# Nanobody substitutions against a putative SET domain protein

The target is a putative SET domain-containing protein from leotiomyceta.

Target sequence: MRAVYWSINRSWEAYIEGSVGPSDFMRTPFGAAYQIVTIEGKGRGIIASRDIAAGEVVLRETPVLVAPIDSSNFLLFLLLPQKAIEAVPLLHNAHPQERPFSLRQDIPLHRLLDIFSGIMSTNSFGVTATNCQIGILLLTGSLFNHSDTPNVARTWDAEKEQEIFVSLRDIKKGEELVHDYVPGVQGRTRREKLKQYGI

Starting nanobody (numbered sequentially, as is the target): QVQLVQSGGGLVQAGGSLRLSCAASVRFYFIPIMGWYRQAPGKQRELVADISSSGDTEYADSGKGRFTISRDNAKNTVYLQMNRLKPEDTAVYYCHAEYGKFFPGEAWGQGTQVTVSS

Structure prediction before any mutation:
């Protein structure tokens, strides 16, 4: 079983700690090729902050959660550090709960697991590591929207244990950066898998 | 690995009805497609019906109008209601699932004999 770990960039950490508000959460790191924005009808998204050359790395990110693909993934949330438990619910959940929740200590365990399961279903991706297939959850990387005609692709760096987002073509400043959530999948199966992401 | 547990089947007179059930061994796996195939002696295995996790159905012509497929996503269980059965429906019926969110997986049940007597 792979050990659970997380890494949170400074903007996410400050937001979780309450030292910055939601608008500060959307700040782009200095010099980044991307900018986090609100896109009408899509919620949050990512656009090019400048012209980007084909093959350029746009984002390199350590996942907040790395877990085996198998059926036990959601139980690993019990092992997350407190900051990770607080950060994950900030992600979109296409499988909404019938009742609102608070991250106060009185949340029943089954409710918390249902919430995290929905967030994993909406935001996680599979990657092929050196020795196994794993599921990853990203914070910033989860803000890229899906497209059937992507301009960005994901690649796993097994040595650094990071996901790399690489441009597939020249991209102009202001264009939305989008990737295929389910590459290599076609037909009815593709449609069903995309529904897990809310698409 | 996902295992499929089938129930139902048996011997029935022509014109009768049977209901087949098939449950996946784990309830929290994503299973985009579940369905039923059948194989009569000396023939190739053929689709009978399938249903997606969103409820989209497909039926083979041989059972259209007589067979109804349904699915309980909370239990990862698929059902086949077979009405107005004919001797030509005699076959071994196999549950089938495509599963997995990120990487493809496939499972088959062990088969259930359905025999329709004249």
């Amino acid at each position: 079983m792979r050990a659970v770990y997380w890494s949170i960039n400074r903007s996410w950490e400050a937001y979780i700690e309450g030292s910055v508000g939601p608008s500060d959460f959307m700040r782009t790191p200095f010099g980044a090729a991307y900018q986090i924005v609100t896109i009408e009808g899509k919620g949050r998204g990512i656009i090019a902050s400048r012209d980007i050359a084909a093959g350029e790395v746009v984002l390199r990110e350590t996942p907040v959660l790395v877990a085996p693909i198998d059926s036990s993934n959601f139980l690993l949330f019990l092992l997350l550090p407190q900051k990770a438990i607080e950060a994950v619910p900030l992600l979109h959940n296409a499988h909404p709960q019938e009742r609102p929740f608070s991250l106060r200590q009185d949340i029943p365990l089954h409710r918390l697991l249902d919430i995290f399961s929905g967030i994993m279903s909406t935001n996680s991706f599979g990657v092929t590591a050196t020795n196994c297939q794993i599921g990853i959850l990203l914070l910033t990387g989860s803000l890229f929207n899906h497209s059937d005609t992507p301009n960005v692709a994901r690649t796993w760096d097994a040595e650094k244990e990071q996901e790399i987002f690489v441009s597939l073509r020249d991209i102009k400043k202001g264009e939305e950066l989008v990737h295929d959530y389910v590459p290599g999948v076609q037909g009815r199966t593709r449609r069903e898998k995309l529904k897990q992401y809310g698409i | 690995q996902v295992q499929l547990v089938q129930s139902g089947g048996g011997l029935v007179q022509a014109g009768g009805s049977l209901r087949l059930s098939c449950a996946a061994s784990v309830r929290f796996y994503f299973i985009p497609i579940m369905g039923w195939y059948r194989q009569a002696p000396g023939k190739q295995r053929e689709l009978v019906a399938d249903i997606s996790s969103s409820g989209d159905t497909e039926y083979a012509d041989s059972g259209k109008g007589r067979f109804t497929i349904s699915r309980d996503n909370a239990k990862n269980t698929v059902y086949l209601q077979m009405n107005r059965l004919k001797p030509e429906d005699t076959a071994v019926y196999y549950c089938h699932a495509e599963y997995g969110k990120f990487f493809p997986g496939e499972a088959w049940g062990q088969g259930t004999q359905v025999t329709v007597s004249s």

All structures and binding changes described here are computational predictions, not experimental observations.

## CDR3 and CDR1 contacts

Round 1 makes K101→G in CDR3, and the modelled interface deteriorates sharply. The lysine lies against target S121, Q196 and Y197 and hydrogen bonds to the S121 backbone. With glycine, the binder has no reliable placement, perhaps because the loop loses both side-chain support and stiffness. The starting design remains the template, the best design so far.

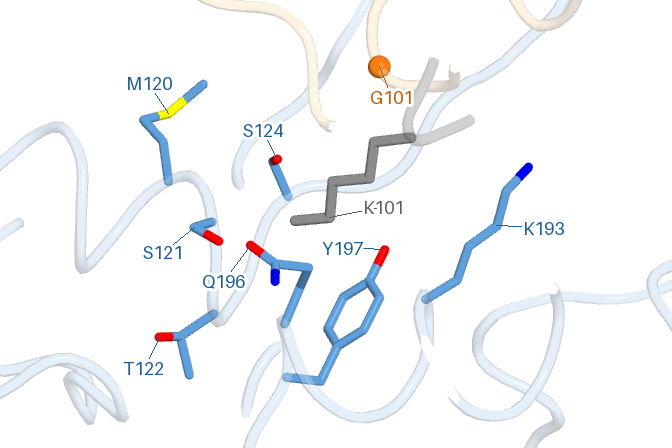
K101→G laid onto the earlier pose near target S121, Q196 and Y197, with the old side chain gray, the new residue orange and target residues blue. Only one of the repeated predictions is pictured each time, with dashes for its possible hydrogen bonds; only those that persist from model to model count as bonds in the text.

In round 2, F30→N in CDR1 ranks far lower. The phenylalanine rests on E192, K193 and Q196 of a target helix, and the variant has no dependable pose. A short amide probably cannot cover the hydrocarbon stems of these polar residues as a ring does.

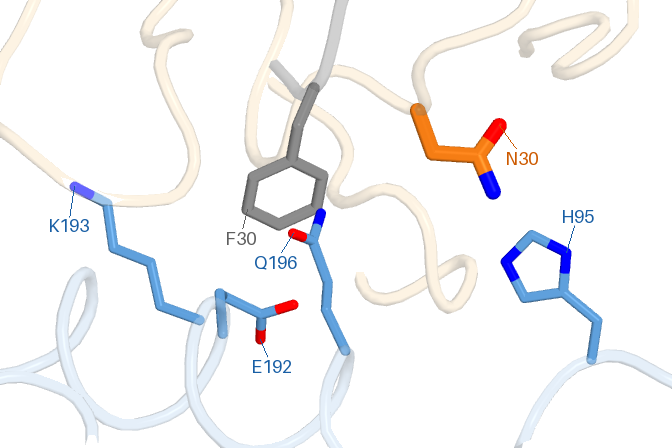
F30→N beside target E192, K193 and Q196.

Round 3 tries Y29→A, which is predicted to be harmless but brings no gain. The tyrosine only grazes target D70, and alanine makes no lasting contact. The backbone hydrogen bond from binder K101 to target K193 also disappears, at no evident cost. Y29 stays.

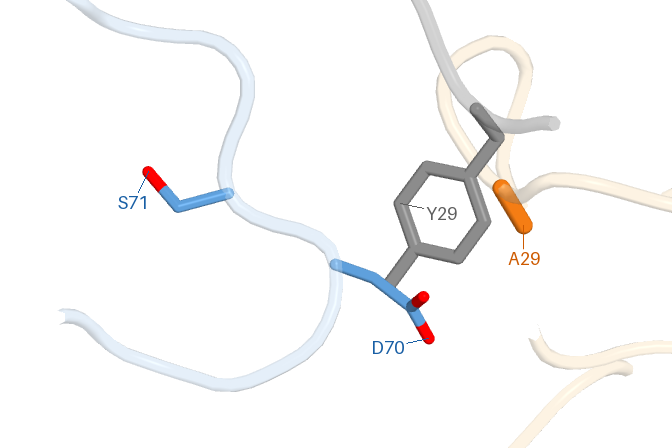
Y29→A near target D70 and S71.

With F28→D in round 4, the modelled interface improves. The phenylalanine merely brushes target S71 and S72, whereas aspartate sits against S72 and hydrogen bonds to it. A small hydrogen-bond acceptor seems to suit this polar loop better than an underused ring. D28 enters the template.

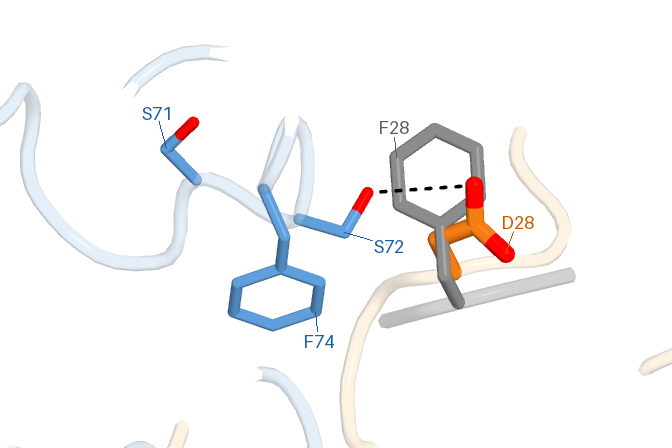
F28→D beside target S71 and S72.

## CDR2 and the neighbouring loops

Round 5 tests S54→M in CDR2, and the variant is far inferior by the score. The serine hydrogen bonds to target E192 and K195, and its backbone also bonds to E192. Methionine leaves the pose uncertain, plausibly because it adds bulk and removes the hydroxyl from a close polar network.

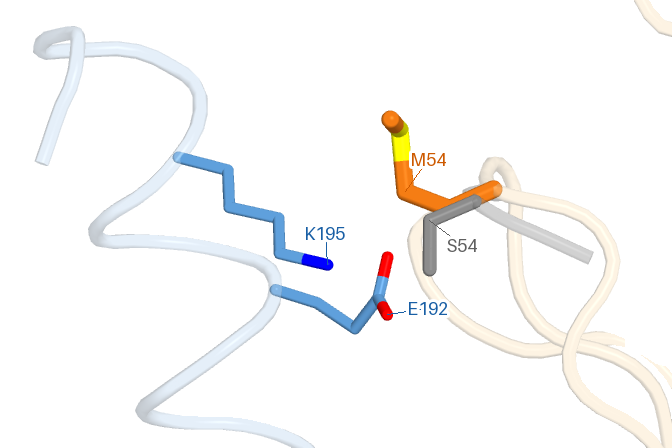
S54→M next to target E192 and K195.

D56→N, in round 6, is predicted to be harmful. In the current template, this CDR2 aspartate sits near the like charge of target E192. Asparagine removes that apparent repulsion and only skims R188 and E192, so the contacts do not explain the decline.

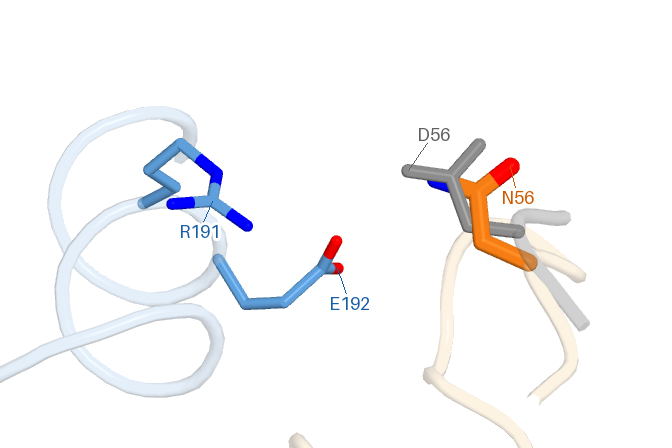
D56→N near target R191 and E192.

Round 7 introduces F103→Y in CDR3, which ranks lower. The phenylalanine nestles against target I69, G126, V127 and Q133, with a backbone hydrogen bond to K193. Tyrosine retains only the Q133 contact, suggesting that this largely nonpolar patch accommodates the added hydroxyl poorly.

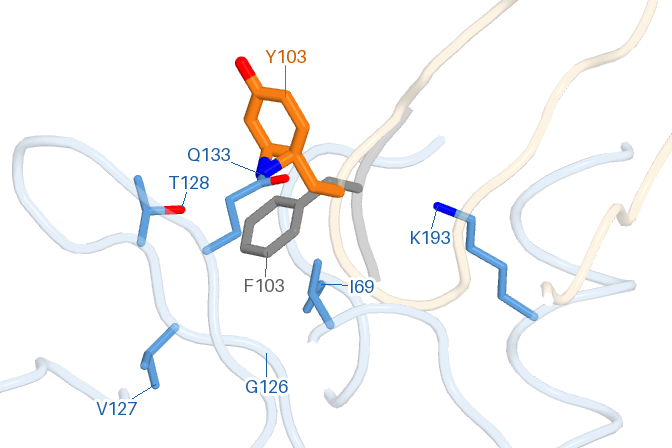
F103→Y among target I69, G126, V127 and Q133.

In round 8, S54→R makes the modelled interface deteriorate severely. Arginine could in principle pair with target E192, but no trustworthy pose emerges to replace the serine's bonds to E192 and K195. As with methionine, size may be the problem, here compounded by the positive charge of K195.

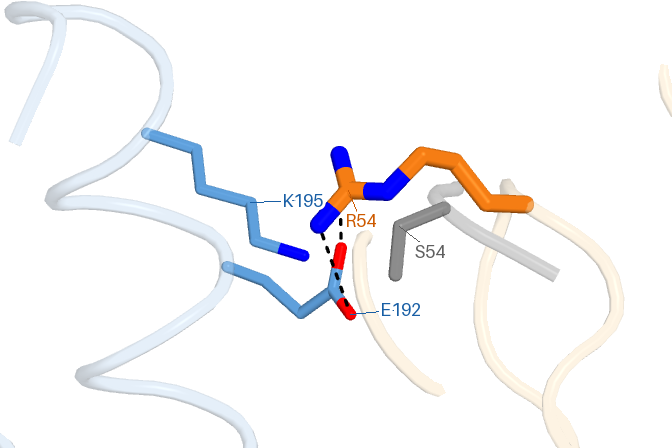
S54→R next to target E192 and K195.

Y29→T leaves the ranking essentially unchanged in round 9. The tyrosine now leans on target D70, while threonine has no persistent partner, and binder E58 stops resting on target R188. Together with the alanine result, this suggests that the ring contributes little. The template keeps Y29.

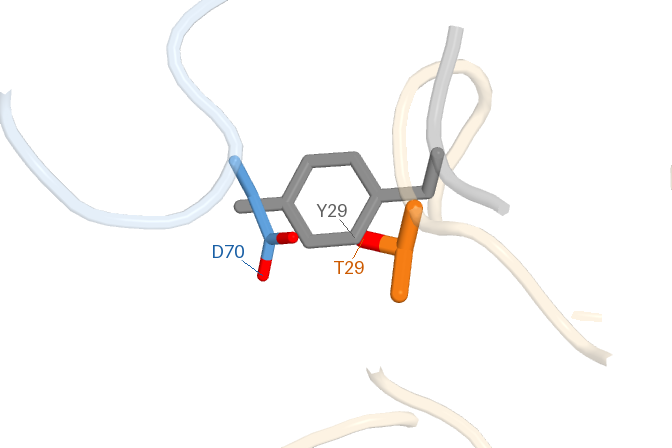
Y29→T near target D70.

Round 10 makes D56→I, which is inferior by the score. Isoleucine trades the like-charge approach to target E192 for contact with R188, yet fares worse, as asparagine does. Aspartate may help through broader attraction to target R188 and R191, both of which it bonds to in the starting pose, but that is an inference.

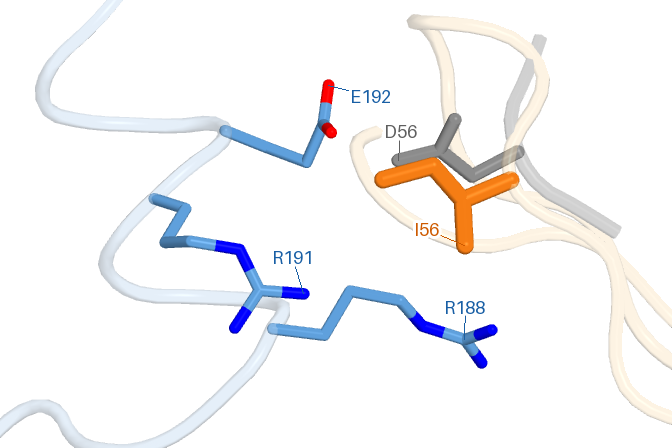
D56→I near target R188, R191 and E192.

The pair S54→P/D56→S in round 11 is predicted to be very harmful, and the binder finds no convincing pose. Proline lacks both the hydroxyl and the backbone NH available to S54 for bonding at target E192 and K195, while serine removes the charge at binder position 56. Both positions are sensitive on their own, so the loss cannot be assigned to one substitution.

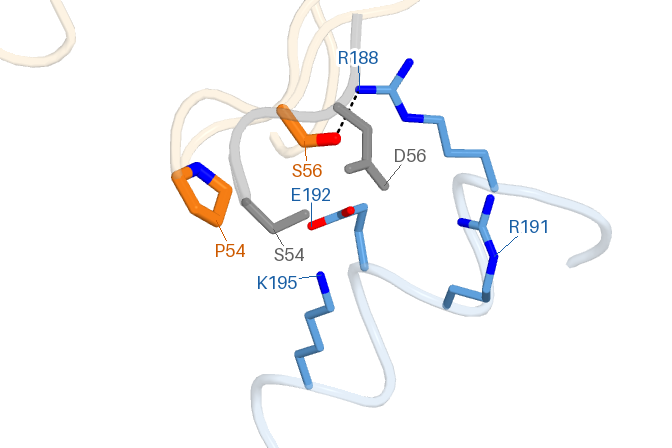
S54→P/D56→S near target R188, R191, E192 and K195.

## CDR2 at target R188

In round 12, E58→L ranks level with the template. The glutamate lies against target R188 and forms a salt bridge with it, whereas leucine makes only glancing contact. The bridge appears dispensable, perhaps because binder D50 also pairs with R188.

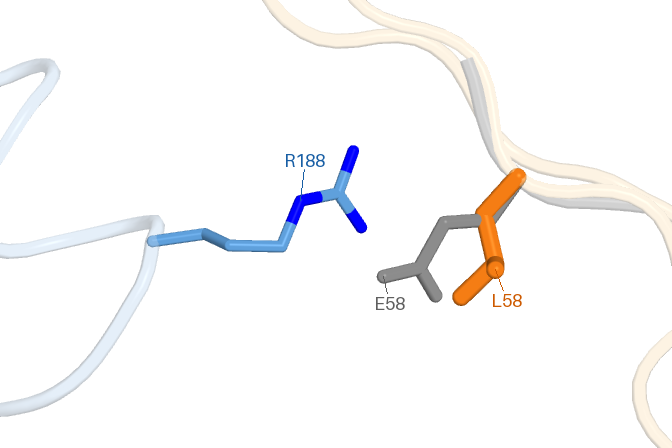
E58→L beside target R188.

Round 13 tries E58→D, with no appreciable change in the modelled interface. Aspartate keeps the charge but is shorter and hardly reaches target R188. Again the salt bridge goes without a penalty, and E58 stays in the template.

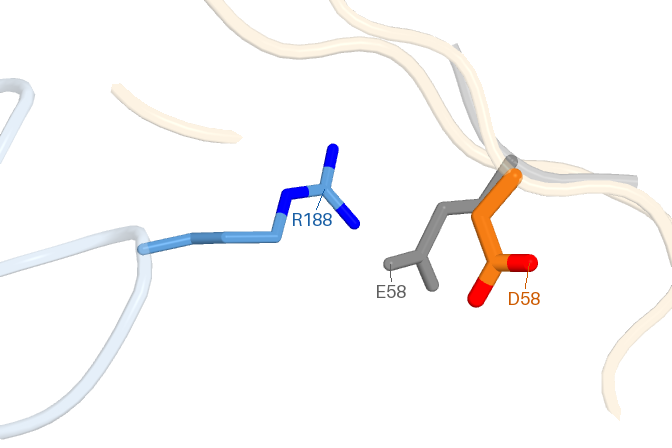
E58→D beside target R188.

## CDR3 and CDR2 side chains

With G100→F in round 14, the modelled interface improves greatly. The CDR3 glycine scarcely meets target D70 and K193, while phenylalanine settles against V182 and K193, probably covering nonpolar surface that glycine leaves bare. The pose also shifts: binder D28 moves from target S72 to hydrogen bond with N73, and binder Y29 leaves target D70. The gain may reflect both the ring and this new seating. F100 is carried forward.

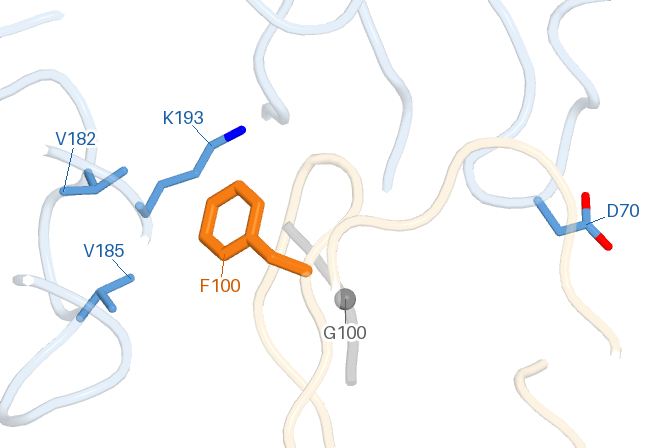
G100→F among target D70, V182, V185 and K193.

F103→G ranks far lower in round 15. The ring's contacts with target I69, G126, V127 and Q133 shrink to a faint touch on I69, and binder D28 loses its hold on target N73. A new contact between binder F102 and target P68 does not compensate. With the tyrosine result, this suggests that the patch needs nonpolar bulk that fits closely.

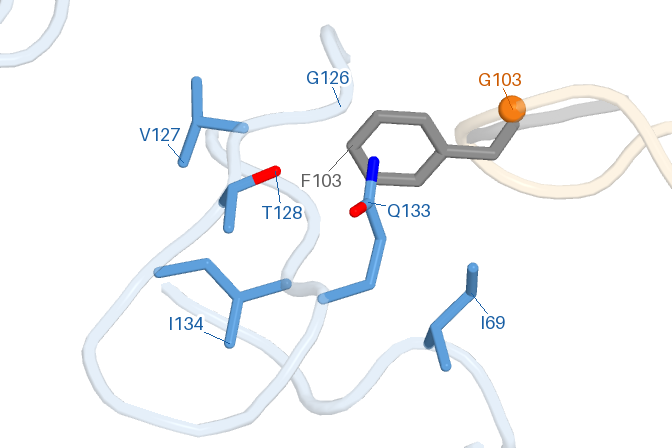
F103→G among target I69, G126, V127 and Q133.

Round 16 combines E58→R/K101→H, and the variant is superior by the score. Where glutamate now only grazes target R188, arginine lies against it despite the like charge, as the flat ends of arginines sometimes can. Histidine preserves the hydrogen bond to the target S71 backbone that K101 makes in this template. Elsewhere, binder D28 gains a hydrogen bond to target S117 and loses one to N73, and binder F102 leaves target F125. Neither substitution can be credited separately, and both join the template.

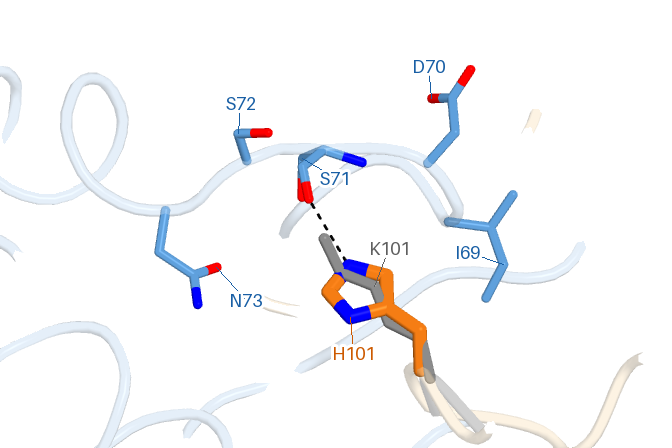
The K101→H substitution beside target D70, S71 and S72.

In round 17, R58→Y is predicted to be harmful. Tyrosine removes the like-charge pairing but keeps no stable contact with the target, and a new backbone hydrogen bond between binder F102 and target G126 does not offset the decline. Contact with R188 may matter in this template, although weakening it costs little with leucine or aspartate earlier. R58 stays.

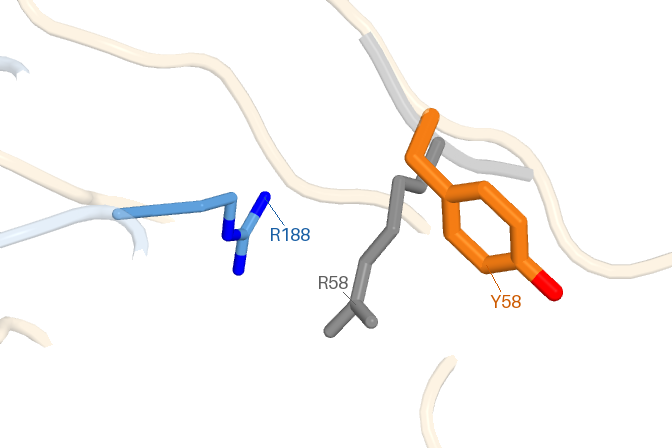
R58→Y beside target R188.

Round 18 tests D50→F in CDR2, which ranks lower. The salt bridge to target R188 gives way to a ring resting on that arginine. Binder E98 takes up a salt bridge with R188, but binder R58 loses contact with it and binder D28 loses its bond to target S117. D50 may help by balancing the charge where the arginines meet, so it is retained.

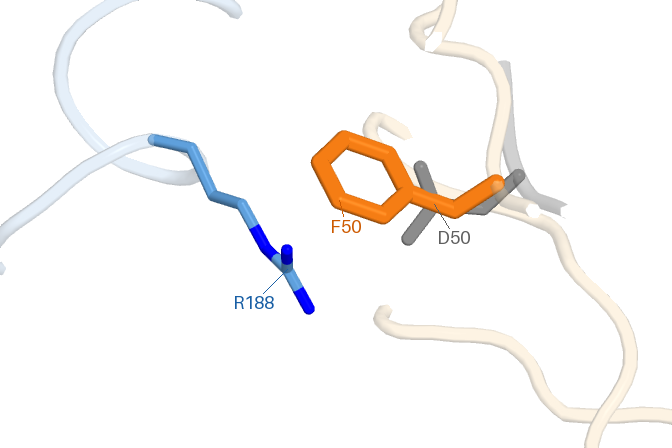
D50→F beside target R188.

## The resulting complex

The best design is the round 16 template, carrying F28→D/E58→R/G100→F/K101→H. It ranks far higher than the start, and its interface is predicted with confidence.

Final nanobody sequence: QVQLVQSGGGLVQAGGSLRLSCAASVRDYFIPIMGWYRQAPGKQRELVADISSSGDTRYADSGKGRFTISRDNAKNTVYLQMNRLKPEDTAVYYCHAEYFHFFPGEAWGQGTQVTVSS

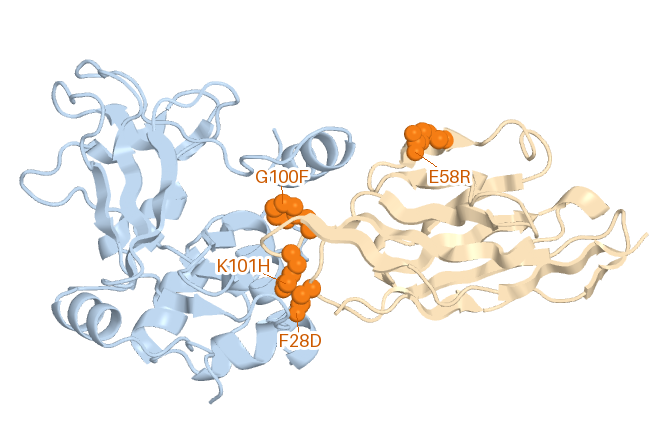
The whole final complex, with the target pale blue, the binder pale orange and the side chains that differ from the start as orange spheres.

## What the target wants from a binder

The predictions favor aromatic rings at several binder positions: F100 against target V182 and K193, F103 against target I69, G126, V127 and Q133, and F30 along the helix bearing target E192, K193 and Q196. Binder F102 also covers target I69, M120, S124 and G135, though its contribution is untested.

Around these rings, they favor small polar side chains. Binder S54, alongside S52 and S53, hydrogen bonds to target E192, and binder D50 pairs with target R188. Binder D28 suits the polar surface at target S72, N73 and S117. Binder D56 is preferred to asparagine or isoleucine despite its acidic neighbour on the target. R58 and H101 are supported as a pair, while position 29 tolerates smaller residues.

The modelled results argue against glycine at binder positions 101 and 103, tyrosine at 103, asparagine at 30, long side chains at 54, phenylalanine at 50, and tyrosine in place of R58. They also caution against judging by charge alone, since a salt bridge can be lost at no predicted cost and removing an apparent repulsion can lower a design's rank.